Engineer: The target is the Caenorhabditis elegans homolog of mesencephalic astrocyte-derived neurotrophic factor: AAPQCEVCKKVLDDVMAKVPAGDKSKPDAIGKVIREHCETTRNKENKFCFYIGALPESATSIMNEVTKPLSWSMPTEKVCLEKLKGKDAQICELKYDKPLDWKTIDLKKMRVKELKNILGEWGEVCKGCTEKAELIKRIEELKPKYVKEEL

The starting design is an 87-residue minibinder: ERERERERQRERLLQIDIYLRRLADKGEEELDEEDGVSSEELEEELRKRVYKEGAKEFRRLNPHLSEKDFERQFKKAFERYMKWRRQ

Predicted structure:
Amino acid sequence: AAPQCEVCKKVLDDVMAKVPAGDKSKPDAIGKVIREHCETTRNKENKFCFYIGALPESATSIMNEVTKPLSWSMPTEKVCLEKLKGKDAQICELKYDKPLDWKTIDLKKMRVKELKNILGEWGEVCKGCTEKAELIKRIEELKPKYVKEEL
Amino acid sequence: ERERERERQRERLLQIDIYLRRLADKGEEELDEEDGVSSEELEEELRKRVYKEGAKEFRRLNPHLSEKDFERQFKKAFERYMKWRRQ
């Protein structure tokens, strides 16, 4: 089974690896790195960033509940489980999707959200797409670039 | 005292944010299961459902709020959430 709060732990681990050693006891410095890191997140990691208040679009913020315990050197898993889960259970409900099996999938049977996640994982957009078929067409156009057929 | 009121307001807004996310996720699952629904149609129907049900619940949990305070607090959270979700 996947570890608890896997998205939360992954994002915070990545952030703390980027925080300069001299800044790891400073909540505001940690917060700046979080916000900068979150600018390039996609899919589930972007949802985590939104939920904690690290995106410009966030209407609420629990960033103090993240940055303060990190500044006390609390391990990231403990921050997620003991400080964040109780404030917002959805933070720990975020899970990464299983890798797609491109040999067997049928894009037409996938949900719009799943199709958008594929594009998001590639860092691609579907400009002006209003219909599911347009999303599918864009994915098929990009497939040779990102998906290599295995023997 | 003033700080405690600000904290209660922040907590109220957080709970509405969490509720809006759950409403939107459930509505998206239900709408996405319907064949023939375009991405644009799905987003429009989702917006209507989330607003209707979110407003009903916000008013139920905060019956003392004036219409002006409701509009300020609920609509702000709703519009920021829907803007982000569309990206």

How does it sit?

Analyst: Every structure and binding effect here is a computed prediction, not a measurement. Binder helix 1 runs past target Thr60, Ile62 and the stretch from Lys87 to Glu93, reaching Arg111 and Val112. Helix 2 meets the target's Thr130 loop, while helix 3 lies against target Phe50 and the Pro56 to Ala59 loop.

Engineer: What do S39L and L42R do in helix 2?

Analyst: This variant is more likely to bind, by the model, and becomes the current lead. Binder Leu39 keeps serine's backbone hydrogen bond to target Thr130 and adds contact with Val112, Cys129, Glu131 and Leu135. Binder Arg42 reaches target Val112, where leucine had no lasting contact. Better coverage of this partly nonpolar patch plausibly helps, though the pair doesn't isolate either mutation.

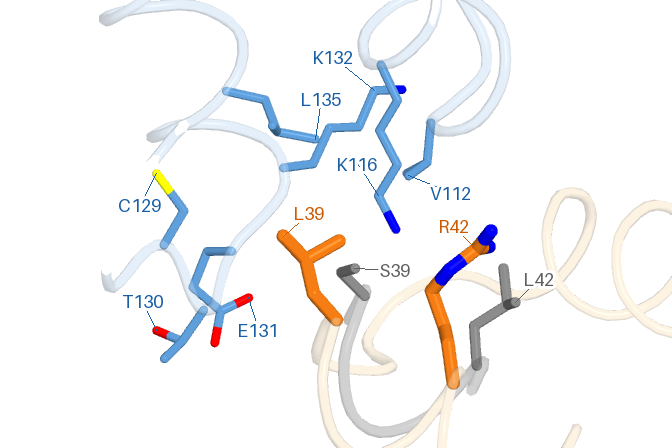
S39L and L42R near target Val112, Thr130 and Leu135, with old side chains gray, new ones orange and target residues blue. These views use one predicted model apiece and draw its polar contacts as dashes; only those that persist from model to model count as bonds in the text.

Engineer: And E28D in helix 1, with F78A and R80K in helix 3?

Analyst: Predicted binding is about the same, so none is kept. Binder Asp28 adds a salt bridge to target Lys113, and position 78 stays off the interface. Binder Lys80 keeps arginine's hydrogen bond to the target backbone at Pro56 but loses that at Ser58. Binder Arg22 also loses its bridge to target Glu93.

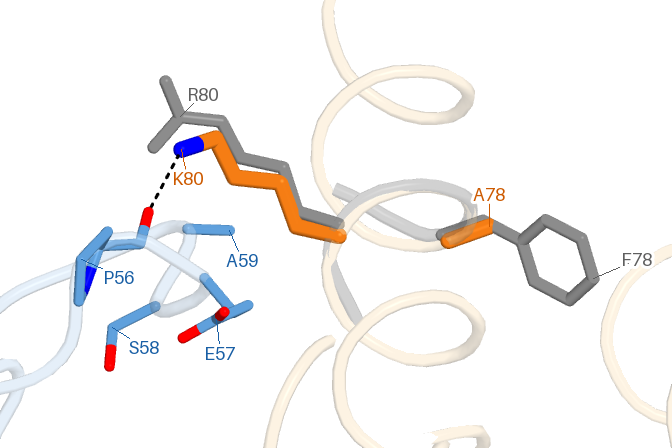
R80K and F78A, with target Pro56 to Ala59.

Engineer: What about R80K with L13N in helix 1 and D35E in a loop?

Analyst: The model rates this more likely to bind, and all three enter the current lead. The contacts don't explain why. Binder position 13 still only grazes target Thr60, position 35 has no stable partner, and Lys80 stays against target Glu57 while losing Ala59.

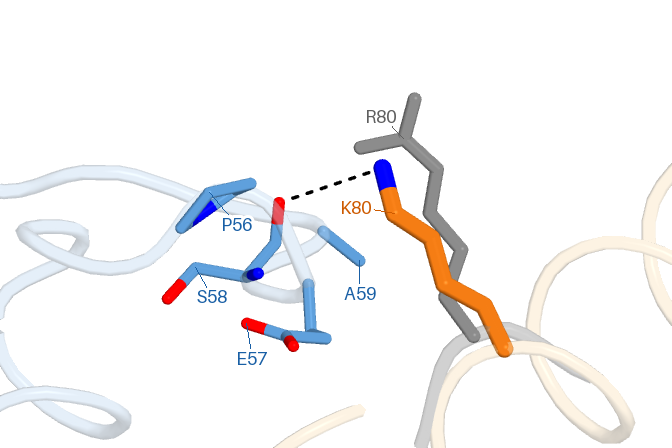
R80K beside target Pro56 to Ala59.

Engineer: How does Y81F in helix 3 fare?

Analyst: It is more likely to bind, by the model, and is carried forward. Either ring rests against target Phe50. Phenylalanine lacks tyrosine's hydroxyl, so it may avoid the cost of partly burying a polar group beside that nonpolar ring.

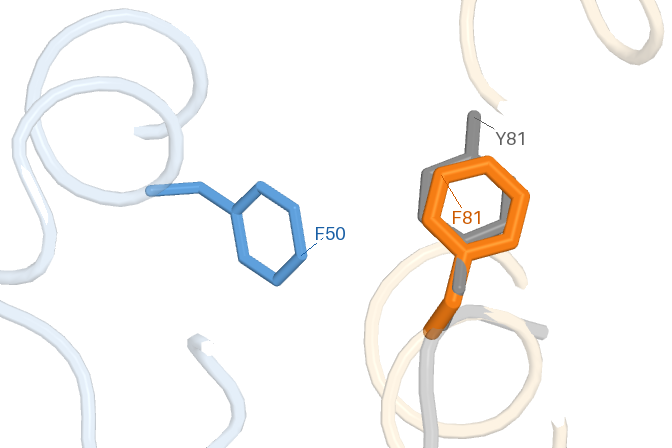
Y81F beside target Phe50.

Engineer: Take I18Y in helix 1 and E40N in helix 2.

Analyst: That pair is predicted to be far less likely to bind and is dropped. Binder Ile18 lies against target Asp88 and makes a backbone hydrogen bond to Gln90. Tyrosine loses both and simply leans on Gln90, while binder Glu11 loses its salt bridge to target Lys87. Binder position 40 only brushes target Thr130 either way, so the bulky ring is the likelier cause.

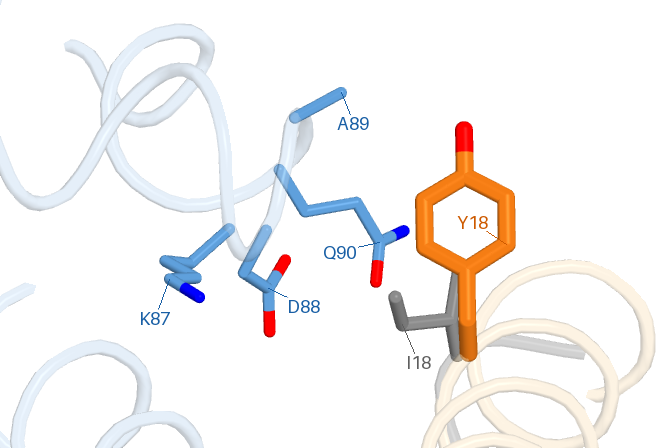
I18Y with target Lys87 to Gln90.

Engineer: What does R42D do alone?

Analyst: The modelled chance of binding hardly moves, and the current lead stays. Aspartate gives up arginine's contact with target Val112, but also removes a positive charge near target Lys116. Those effects may cancel, or both may be small.

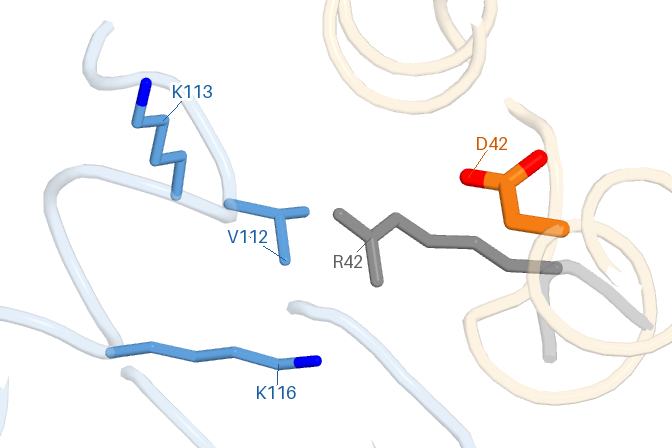
R42D with target Val112, Lys113 and Lys116.

Engineer: And going back with K80R?

Analyst: It is about as likely to bind, by the model, so lysine remains. Arginine trades the hydrogen bond to target Pro56's backbone for contact with Ala59. Both long, positive side chains lie against target Glu57, which suggests that either suits this loop.

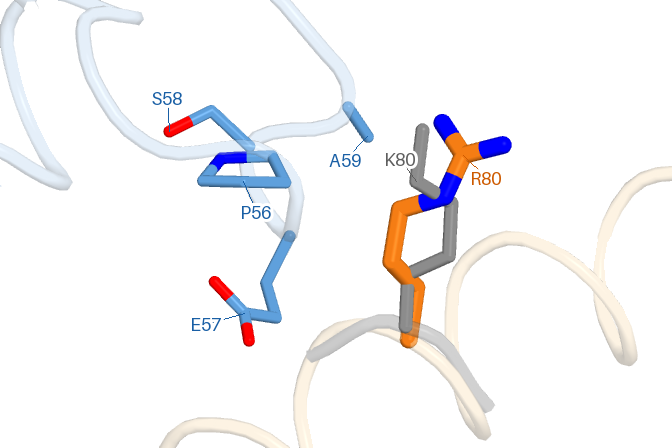
K80R beside target Pro56 to Ala59.

Engineer: How about L14R and D17E in helix 1?

Analyst: Binding becomes less likely in the prediction, and neither is kept. Binder Leu14 touches target Ile62, whereas arginine shifts to Thr60 and hydrogen-bonds to the backbone of target Lys87, bringing like charges together. Binder Glu17 still bonds to target Thr60 and now reaches Phe50 and Ala59. Exchanging nonpolar contact for repulsion may hurt, but the mutations aren't separated here.

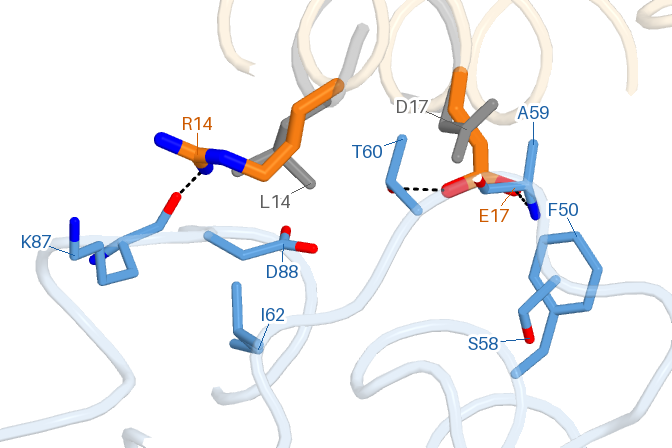
L14R and D17E with target Phe50, Thr60, Ile62 and Lys87.

Engineer: Suppose D17E comes with E40K, plus K68E in helix 3.

Analyst: The model sees no real change, so the current lead holds. Binder Glu17 keeps a hydrogen bond to target Thr60, loses aspartate's bond to its backbone and gains contact with Phe50. Binder position 40 remains marginal and 68 stays out of contact. Glutamate seems tolerated at 17, pointing toward L14R in the previous variant.

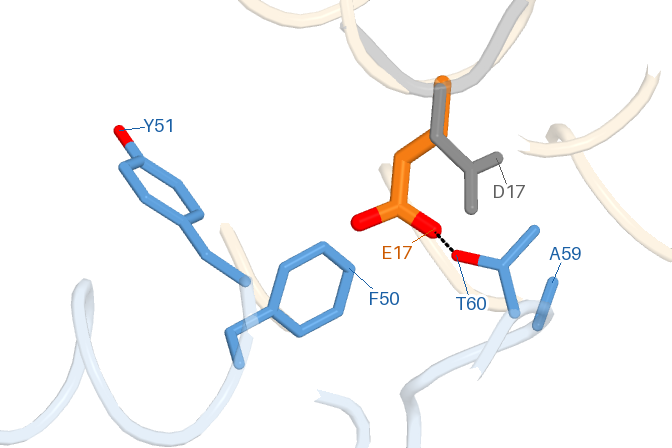
D17E with target Phe50, Tyr51, Ala59 and Thr60.

Engineer: What happens with R21Y and D32E, both in helix 1?

Analyst: The variant is far less likely to bind, by the model, and is set aside. In the current lead, binder Arg21 forms a salt bridge with target Asp88, hydrogen-bonds to Gln90 and lies against Tyr51. Binder Asp32 touches target Arg111 and bonds to Val112's backbone. Tyrosine lacks the charge for that bridge, and glutamate may be too long for that bond. However, the variant can't be placed reliably, so its contacts and the responsible mutation are unknown.

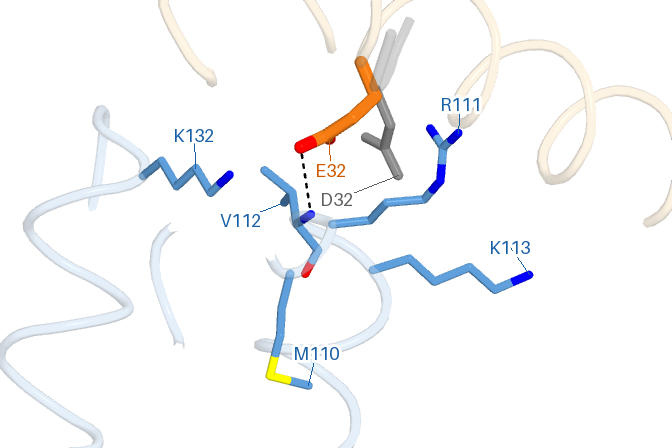
D32E with target Arg111, Val112 and Lys113.

Engineer: And D17I, I18H and E29Q along the same helix?

Analyst: Predicted likelihood of binding falls sharply, and none is kept. Binder Ile17 touches target Ala59 but cannot supply aspartate's hydrogen bonds to Thr60. Binder His18 gains a hydrogen bond to target Asp88 while losing the backbone bond to Gln90. Neutral Gln29 on the binder forfeits the salt bridge to target Arg111. Any of these losses could contribute.

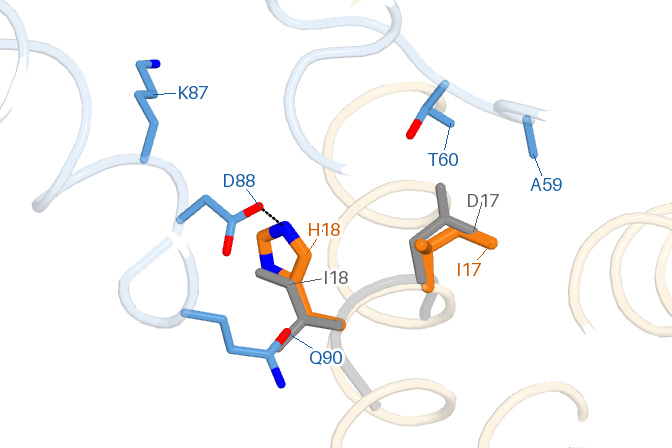
I18H and D17I with target Ala59, Thr60, Asp88 and Gln90.

Engineer: What about L14Y by itself?

Analyst: By the model it is less likely to bind, so leucine stays. Tyrosine retains contact with target Ile62 and adds hydrogen bonds to Asp88 and the backbone of Tyr51, so the contacts don't explain the drop. Like arginine, it may be too large or polar here.

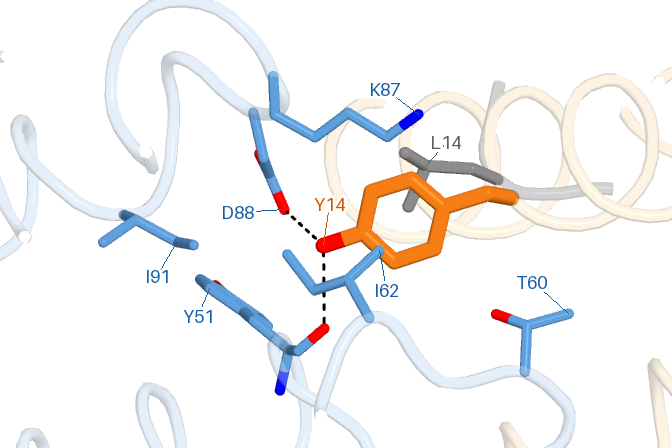
L14Y with target Tyr51, Ile62 and Asp88.

Engineer: How do A77N and K80R do in helix 3?

Analyst: They leave predicted binding about level and aren't adopted. Binder position 77 only skims target Ala59 with either residue. Binder Arg80 bonds to the target backbone at Ser58 in place of Pro56, apparently an even exchange.

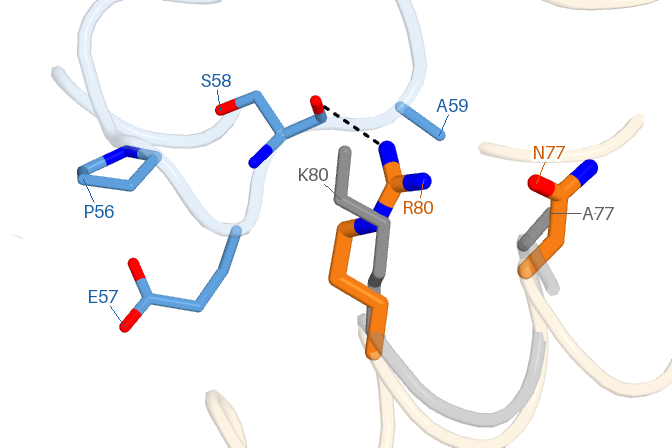
K80R and A77N beside target Pro56 to Ala59.

Engineer: And Q87K, at the binder's tail?

Analyst: It is neither more nor less likely to bind, by the model, so glutamine remains. Lysine turns a glancing contact with target Glu57 into a salt bridge. At a chain end, mobility and surrounding water may make that pairing worth little.

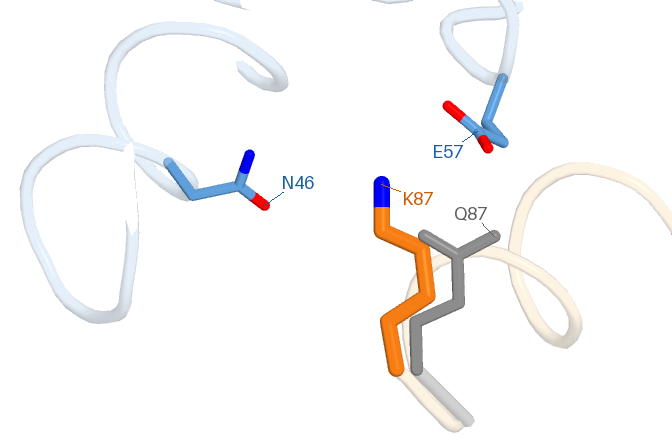
Binder Q87K with target Asn46 and Glu57.

Engineer: What does R42V change?

Analyst: The computed outcome is much the same, and the current lead stands. As with aspartate, both the contact with target Val112 and the like charge near Lys116 disappear, suggesting that little depends on this side chain.

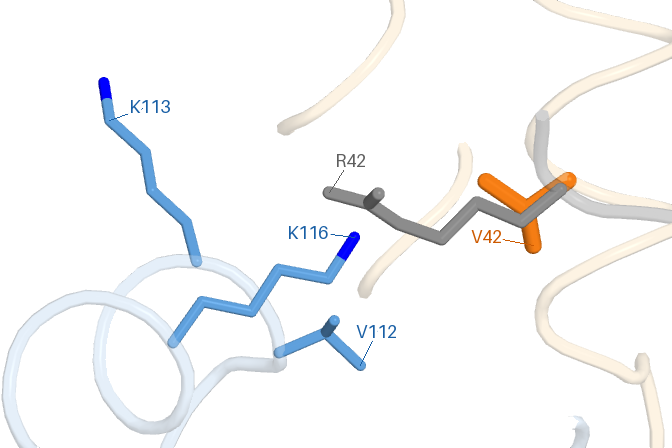
R42V with target Val112, Lys113 and Lys116.

Engineer: What if R42L and K80R restore both starting residues?

Analyst: Binding is about equally likely in the model, so neither is taken. Binder Leu42 makes no lasting contact, and Arg80 only grazes target Glu57 to Ala59, without lysine's bond to Pro56. Since binder Arg42 appears dispensable, S39L probably accounts for the first variant's gain.

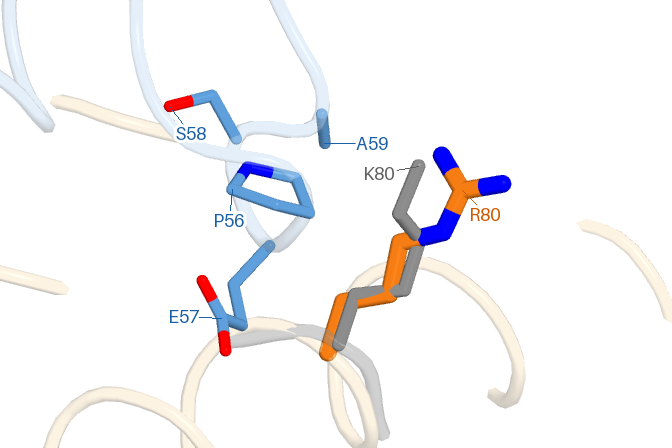
K80R with target Pro56 to Ala59.

Engineer: Which design ranks best overall?

Analyst: The current lead, carrying L13N, D35E, S39L, L42R, R80K and Y81F. By the model it is far more likely to bind than the start, with a confidently predicted interface. Its sequence is: ERERERERQRERNLQIDIYLRRLADKGEEELDEEEGVSLEEREEELRKRVYKEGAKEFRRLNPHLSEKDFERQFKKAFEKFMKWRRQ

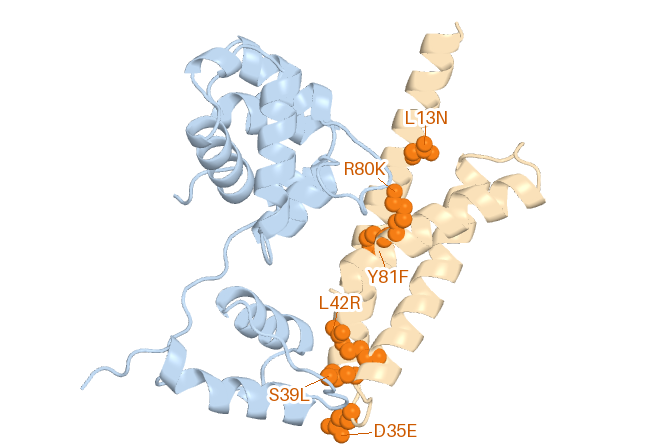
The whole final complex, with the target pale blue, the binder pale orange and side chains that differ from the start as orange spheres.

Engineer: What does this target want from a binder?

Analyst: The predictions favor nonpolar side chains of the right size: binder Leu39 against target Val112 and Leu135, Phe81 against target Phe50, and Leu14 against target Ile62. Binder Trp84 also covers target Phe50, though no variant tests it.

Along helix 1, they favor an acid at 17 for target Thr60, isoleucine at 18 and arginine at 21 for target Asp88 and Gln90, and Glu29 and Asp32 for target Arg111 and Val112. That evidence comes from combined mutations, so individual contributions are uncertain. Binder position 42 accepts varied chemistry, and 80 takes lysine or arginine.

The predictions argue against large polar residues at binder position 14, and probably against rings at 18 or removing helix 1's charged contacts at 17, 21 and 29. An added hydrogen bond or salt bridge alone is no assurance of better predicted binding.